# A nanobody against an integron gene cassette protein

The starting design is a nanobody (VHH) that sits against a largely helical face of an integron gene cassette protein from Alteromonadaceae. All structures and binding outcomes here are computed predictions, and none comes from an assay.

Target sequence: MTERKLINELTNVCEAFKTQGNGFIWLTHQGHWRSPDVVAVFTTERQRNNALSDGWDEAFITQVTIALESIKSTPNSIRFDSEEACDKQSQGDWEKHLSKPLYH

Starting design: QLQLVESGGGLVQPGGSLRLSCEASGFTFRLKQMAWYRQAPGKQRELVAFIYLETVILYADSVKGRFTISRDNAKNTVYLQMNSLRPEDTAIYYCAKLDVTPRFKLHAYWGKGTPVTVSS

Folding the sequences together gives this model.
Amino acid sequence: MTERKLINELTNVCEAFKTQGNGFIWLTHQGHWRSPDVVAVFTTERQRNNALSDGWDEAFITQVTIALESIKSTPNSIRFDSEEACDKQSQGDWEKHLSKPLYH
Amino acid sequence: QLQLVESGGGLVQPGGSLRLSCEASGFTFRLKQMAWYRQAPGKQRELVAFIYLETVILYADSVKGRFTISRDNAKNTVYLQMNSLRPEDTAIYYCAKLDVTPRFKLHAYWGKGTPVTVSS
């Protein structure tokens, strides 16, 4: 039930941010619904970099935080990735891509 | 130095319209997400509408289709057009600049509020 509420809230955020048309195309989450890891995905690395230089990430983080508060949840992390990076680093396999440890 | 000044509230009949304005100063307005919140007597303050740039917009379910948020970056102003007003829209309306801390705690800078009363 609460996982369903998380999915509903994140879907609302996703649909709102897709309207900007800046290359953001979908999001996903991992982990427990009370403390999810959220990943926002862009088509290309250039689109991701442009959006982050404009403050898109701050706005997205704000709306995810608001949405999760409504269901008594808090993000554990929010990350920004791309289909291009997944293709180059993980052969287009998102399960593999999201399970990789980060360098450093 | 940061200032948010709301205006445009008042008394209106059910089914009526009001346009709220929020003039902002003391920060780089164009790049910041802005919001309208409201607080009815005895209730918690709730998000009404959110805007980032002119294109990323979210509404509370209770106001979808009736309220429109917009902004004019040349005037550093955020608007809330409220149509088809209902008695349950009665509240003090607050303009907000929103920030989130690294630990994902919402921090809002509020205006003084503008009261809206919807009644016969």

Numbering is sequential along each chain, with no antibody scheme. Residues belong to the binder unless attributed to the target.

In CDR1, Lys32 forms a salt bridge with target Glu58, while Gln33 touches target Ala59 and hydrogen-bonds to target Thr62. CDR2 covers target Ala16, Phe17, Trp56 and their neighbours. CDR3 lies along target Ile61, Thr62, Thr65 and Ile66 and reaches the target's Pro75 to Ile78 segment. Each candidate is built from and compared with the reference, the best design so far.

## The central helix and its flanks

Problem 1. What do Q33L and L106N do together?

Solution. The candidate comes out far behind in the prediction, with no reliable pose. Leucine cannot reproduce the hydrogen bond from Gln33 to target Thr62, and asparagine puts a polar amide where Leu106 meets target Ile66. Either could be responsible.

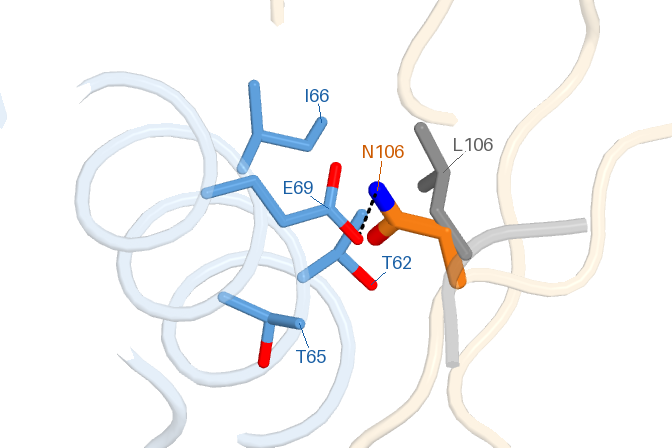
L106N is shown with the old side chain in gray, the new one in orange, and target Thr62, Thr65, Ile66 and Glu69 in blue. These views use one predicted model apiece and draw its polar contacts as dashes; some don't hold up in repeat predictions, and the text doesn't count them.

Problem 2. How does V56E fare with V100N?

Solution. The pair is expected to reduce affinity sharply, and the binder's placement becomes uncertain. In the reference, Val56 rests on target Ala16 and Phe17, and Val100 on target Ile61, Thr62 and Thr65. Burying charged or polar groups against this largely nonpolar surface is probably costly.

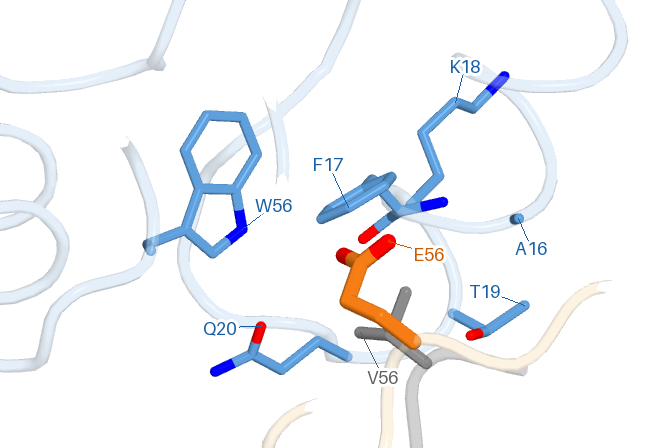
V56E is overlaid on the reference pose near target Ala16, Phe17, Gln20 and Trp56.

Problem 3. What follows from Q33I and L58Y?

Solution. The modelled interface deteriorates severely, leaving no dependable arrangement. Isoleucine lacks the amide that bonds to target Thr62, and tyrosine may be too bulky for the place Leu58 occupies against target Ala16 and Gln63. The two effects cannot be separated here.

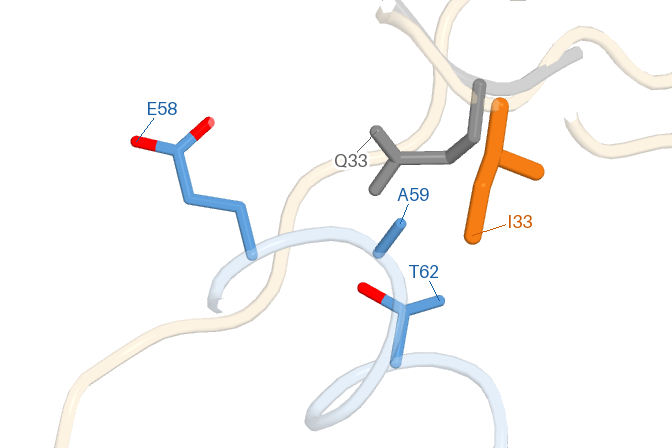
Q33I appears beside target Glu58, Ala59 and Thr62.

## The aromatic contacts of CDR2 and CDR3

Problem 4. How does F50Y with Y52E compare?

Solution. It falls far behind in the prediction and cannot be placed with confidence. Phe50, which contacts target Phe17 and Gln63, gains a hydroxyl. Tyr52, which lies on target Trp56 and Ala59 and bonds to the former's backbone, becomes a carboxylate that nearby target Asp54 and Glu58 may repel.

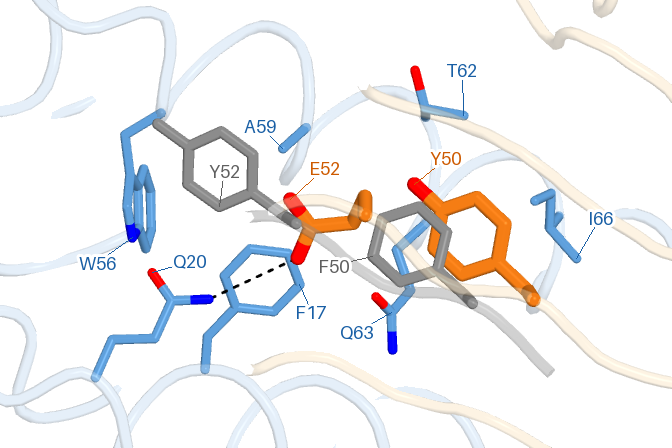
Y52E and F50Y are drawn with target Phe17, Trp56, Ala59 and Gln63.

Problem 5. What is the effect of F50S and V56F?

Solution. They are expected to reduce affinity. Ser50 only grazes target Gln63 and Ile66, while Phe56 lies against target Phe17 and Gln20. The binder shifts, losing the Lys32 salt bridge and the Gln33 hydrogen bond. Redistributing bulk within CDR2 apparently unseats CDR1 too.

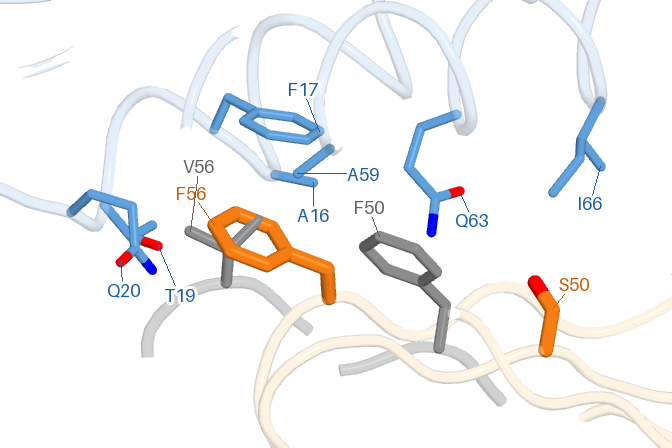
V56F and F50S are shown among target Phe17, Gln20, Gln63 and Ile66.

Problem 6. What happens with Y52F and V56I?

Solution. The candidate is about level in the prediction. Phe52 gives up the hydrogen bond but covers target Gly55, Trp56 and Ala59, and Ile56 meets target Phe17 and Gln20. The Lys32 salt bridge and the Thr55 backbone bond to target Thr19 also disappear, suggesting that retained packing matters more than these polar links.

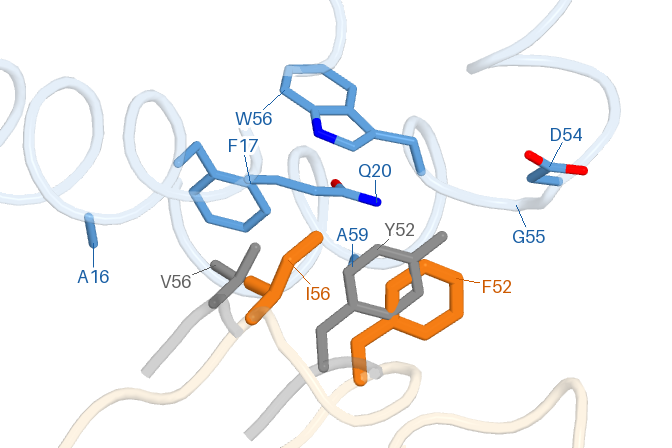
Y52F and V56I appear with target Phe17, Gln20, Gly55, Trp56 and Ala59.

Problem 7. Where do F50M and F104W leave the design?

Solution. It comes out far behind in the prediction, without a trustworthy pose. Phe104 fits against target Ile61, Pro75, Ser77 and Ile78, where tryptophan may be too large. Methionine also replaces a flat ring with a flexible chain, so the blame is unresolved.

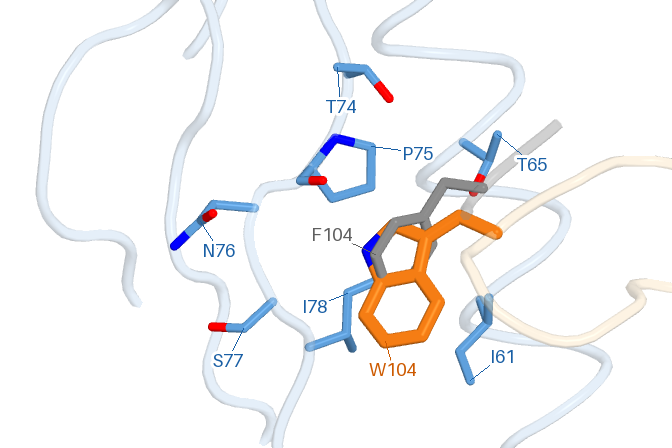
F104W is drawn beside target Ile61, Pro75, Ser77 and Ile78.

Problem 8. What does F104V do alone?

Solution. A large reduction in affinity is expected, and no convincing pose emerges. This single substitution shows that position 104 matters. Short, branched valine probably cannot span the gap between target Ile61 and the target's Pro75 to Ile78 segment as the ring does.

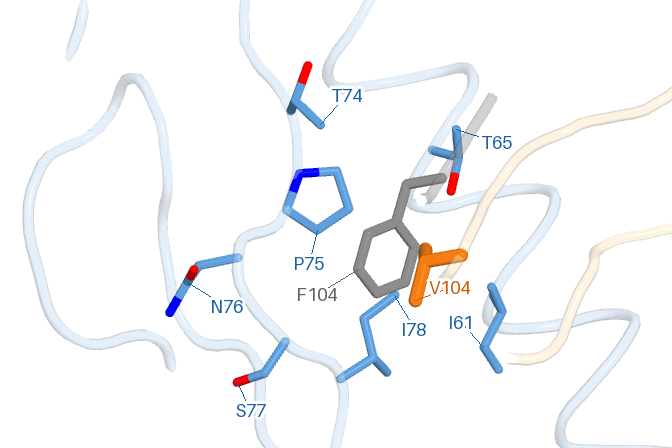
F104V is shown with target Ile61 and the target segment from Thr74 to Ile78.

Problem 9. How does F50Y fare alone?

Solution. It comes out ahead in the prediction and becomes the reference. Tyr50 keeps the contact with target Gln63 but leaves target Phe17. Gln33 gains packing against target Thr62, and the Lys32 salt bridge is lost. These contacts do not clearly explain the gain, but the outcome points to Y52E as the liability in candidate 4.

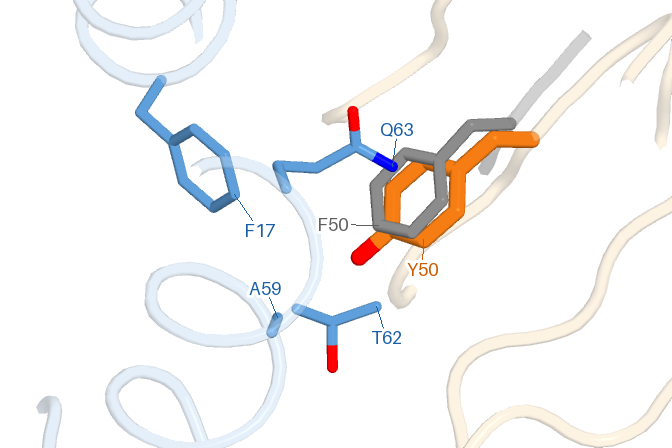
F50Y appears near target Phe17, Ala59, Thr62 and Gln63.

Problem 10. What results from Y50F with F104G?

Solution. The modelled interface deteriorates. Phe50 still touches target Gln63, but Gly104 trades all the ring's packing for a backbone hydrogen bond to target Thr65, which Val100 no longer contacts. That bond may explain why a pose survives with glycine and not valine. Undoing F50Y may also contribute to the decline.

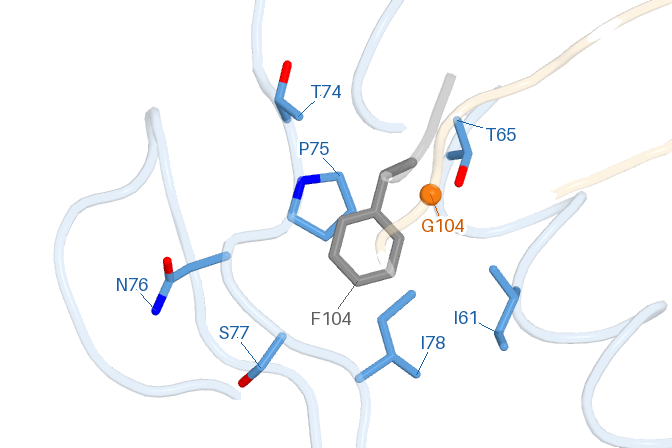
F104G is drawn with target Ile61, Thr65, Pro75 and Ile78.

## Around the target's acidic patch

Problem 11. What does Y52H change?

Solution. It is expected to enhance affinity and is carried forward with F50Y. Tyr52 bonds to the backbone of target Asp54 and Trp56, whereas His52 lies against target Gly55, Glu58 and Ala59 and hydrogen-bonds to that glutamate. The smaller ring seems well placed to donate to the carboxylate.

Its neighbours adjust as well. Tyr50 moves from target Gln63 to target Ala59, Thr55 bonds to the backbone of target Asp54, and Val56 reaches target Trp56. Asp99 is no longer close to target Glu58, which may relieve repulsion.

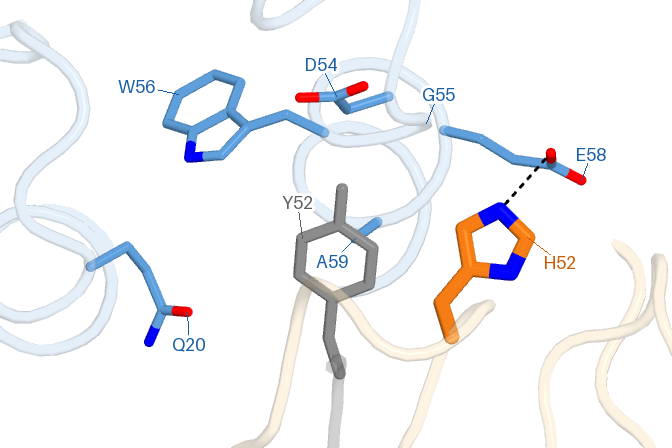
Y52H is shown among target Asp54, Gly55, Trp56, Glu58 and Ala59.

Problem 12. How do H52F and V100H perform?

Solution. The modelled interface deteriorates greatly. Phe52 touches target Gly55, Trp56 and Ala59 but cannot hydrogen-bond to target Glu58. His100 meets target Glu58 and Ile61 instead of target Thr62 and Thr65, and the binder shifts. Since candidate 6 tolerates Phe52, the bulkier residue at 100 plausibly shares the blame.

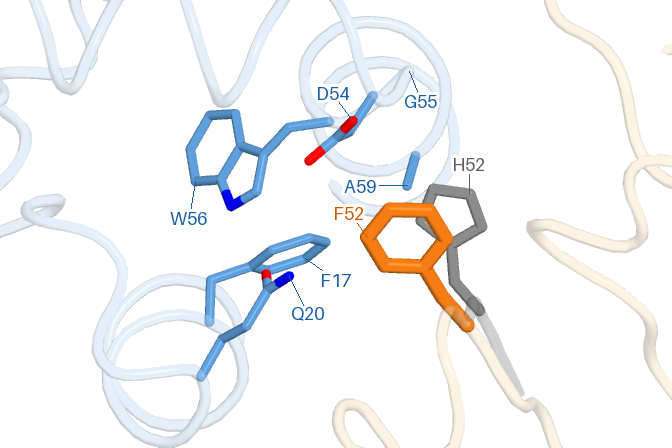
H52F is shown near target Gly55, Trp56 and Ala59, with the reference binder overlaid on the new pose.

Problem 13. What comes of T55R with F104V?

Solution. Affinity is expected to drop steeply, and the binder finds no reliable position. Arginine replaces the small threonine that bonds to target Asp54, and valine again removes the ring beside target Ile61. F104V is damaging alone in candidate 8, so little can be concluded about Arg55.

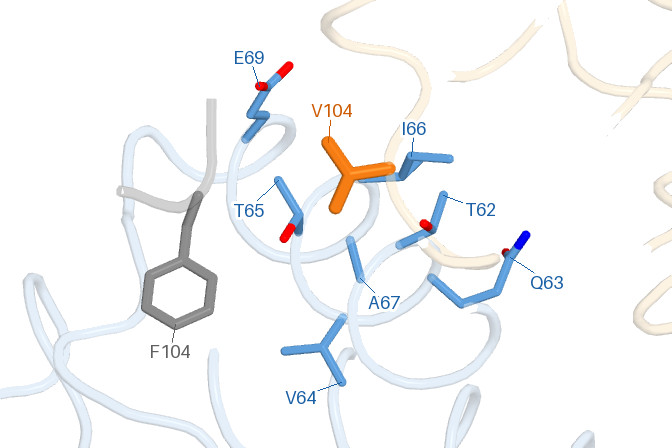
F104V is overlaid on the reference pose, with target Thr62, Thr65, Ile66 and Glu69 drawn.

Problem 14. What does Q33K do?

Solution. The candidate lands far behind in the prediction, its pose uncertain. Gln33 fits against target Glu58 and Thr62 and hydrogen-bonds to the threonine. Lysine might seem a natural partner for the glutamate, but the amide's shape and bonding apparently count for more than opposite charge. Candidates 1 and 3 are consistent with this.

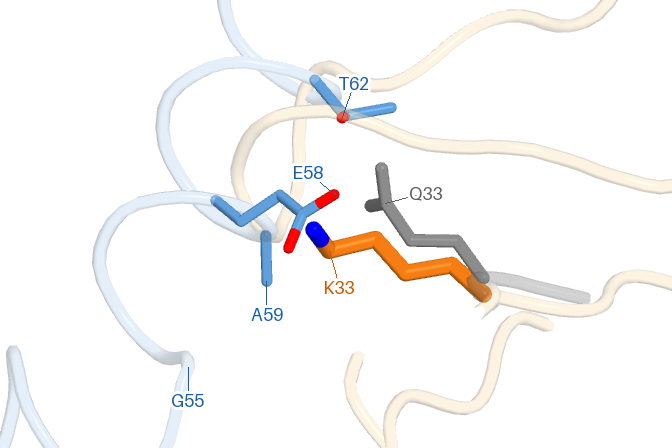
Q33K is overlaid on the reference pose beside target Gly55, Glu58, Ala59 and Thr62.

## The edges of the interface

Problem 15. How does T55A fare with H107D?

Solution. The modelled interface improves, and both substitutions enter the reference. Ala55 loses the hydrogen bond and only brushes target Gln20 and Asp54. Neither His107 nor Asp107 makes a lasting target contact. Elsewhere, Val100 gains target Ile61 and Lys105 hydrogen-bonds to target Thr74, while His52 leaves target Ala59. The benefit may come indirectly from better seating of CDR3, and neither substitution can be credited alone.

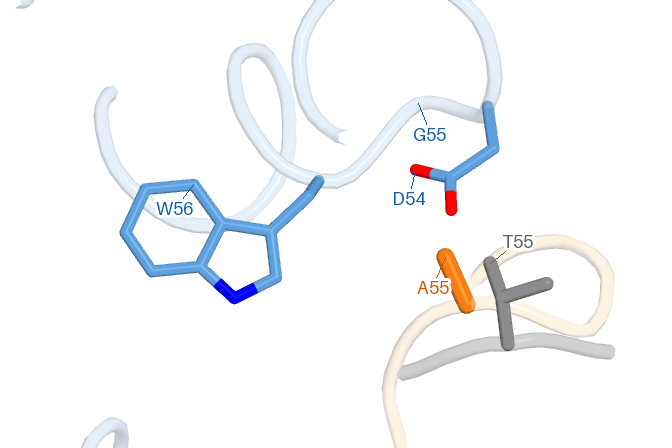
T55A appears beside target Asp54, Gly55 and Trp56.

Problem 16. What is the effect of I57T?

Solution. It is expected to reduce affinity greatly. Ile57 hardly reaches target Gln20, and Thr57 only skims target Gln63, so direct contacts explain little. Isoleucine may instead support the shape of CDR2. Without it, Tyr50 moves from target Ala59 to target Gln63, His52 leaves target Gly55, and Gln33 loses its packing against target Glu58.

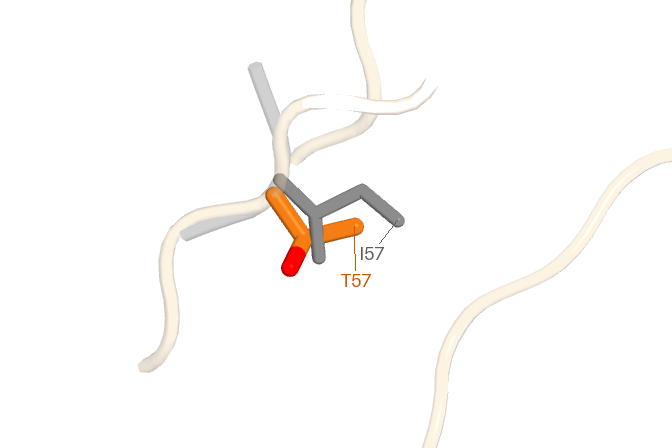
I57T is shown with the reference binder overlaid on the new pose and no target residue close enough to draw.

Problem 17. What happens with L58Y alone?

Solution. The modelled interface deteriorates badly. Leu58 nestles against target Ala16, Phe17 and Gln63, whereas Tyr58 holds no consistent contact. The Lys32 salt bridge returns, but His52 loses its hydrogen bond to target Glu58. The longer, rigid ring probably does not fit, which may also contribute to the outcome of candidate 3.

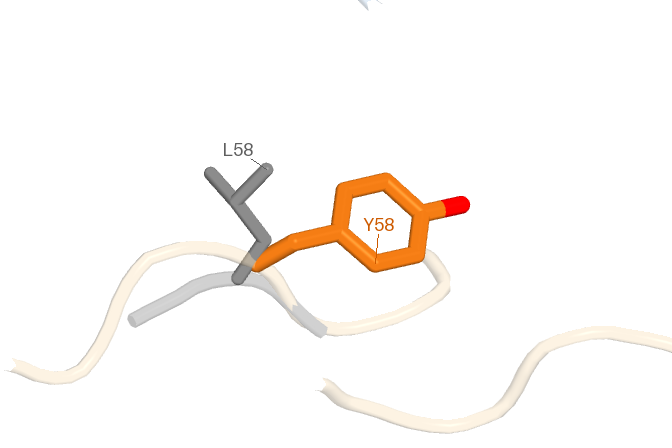
L58Y is shown with the reference binder superimposed on the new pose and no target residue within drawing range.

Problem 18. How does K105N compare?

Solution. Predicted affinity is essentially unchanged, and the reference keeps Lys105. Asn105 loses the hydrogen bond to target Thr74 and only grazes target Thr65, while Leu98 leaves target Thr62. The lysine's bond therefore seems dispensable.

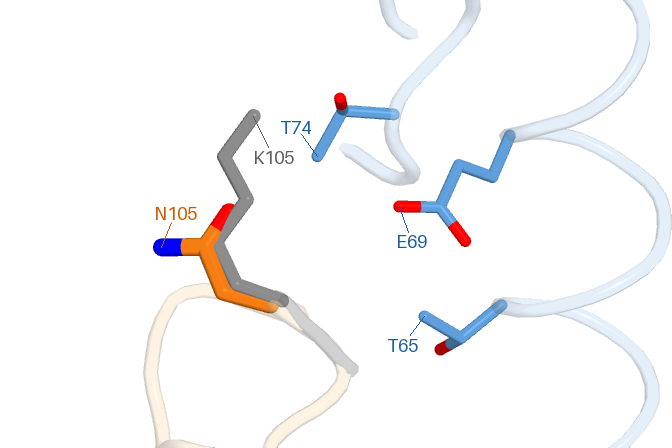
K105N is drawn with target Thr65, Glu69 and Thr74.

## The whole interface

Candidate 15 is the best design overall, carrying F50Y, Y52H, T55A and H107D. It comes out far ahead of the start in the prediction, with a confidently modelled interface.

Final design: QLQLVESGGGLVQPGGSLRLSCEASGFTFRLKQMAWYRQAPGKQRELVAYIHLEAVILYADSVKGRFTISRDNAKNTVYLQMNSLRPEDTAIYYCAKLDVTPRFKLDAYWGKGTPVTVSS

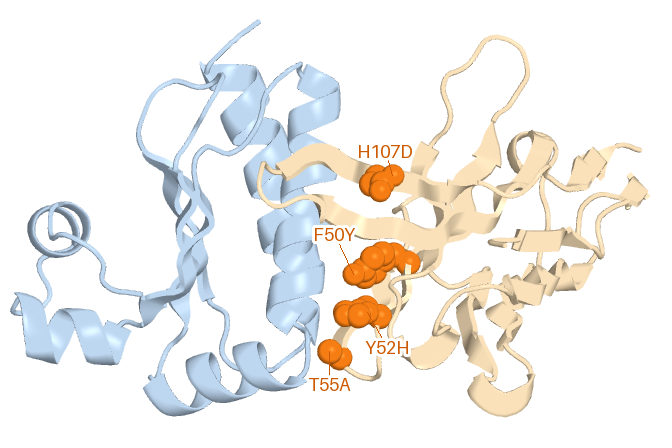
The final complex shows the target in pale blue and the binder in pale orange, with the side chains that differ from the start as orange spheres.

The predictions favor a polar centre with closely fitted nonpolar flanks. At the centre, they prefer the Gln33 amide, bonding to target Glu58 and Thr62, the compact His52 ring, bonding to target Glu58, and Tyr50 over target Ala59. On one flank, aliphatic Val56 and Leu58 cover target Phe17 and its neighbours. On the other, Leu98, Val100 and Leu106 follow the target helix, while the Phe104 ring bridges target Ile61 and the target's Pro75 to Ile78 segment. Ala55 and Asp107 are favored as a pair, and position 105 tolerates asparagine.

The predictions argue against lysine at 33, threonine in place of Ile57, tyrosine at 58 and a small side chain at 104. Glutamate at 52 or 56 and polar residues at 100 or 106 also look unfavorable, although that evidence comes only from paired substitutions. Preserving the central hydrogen bonds and the packing around them appears to matter more than keeping the Lys32 salt bridge.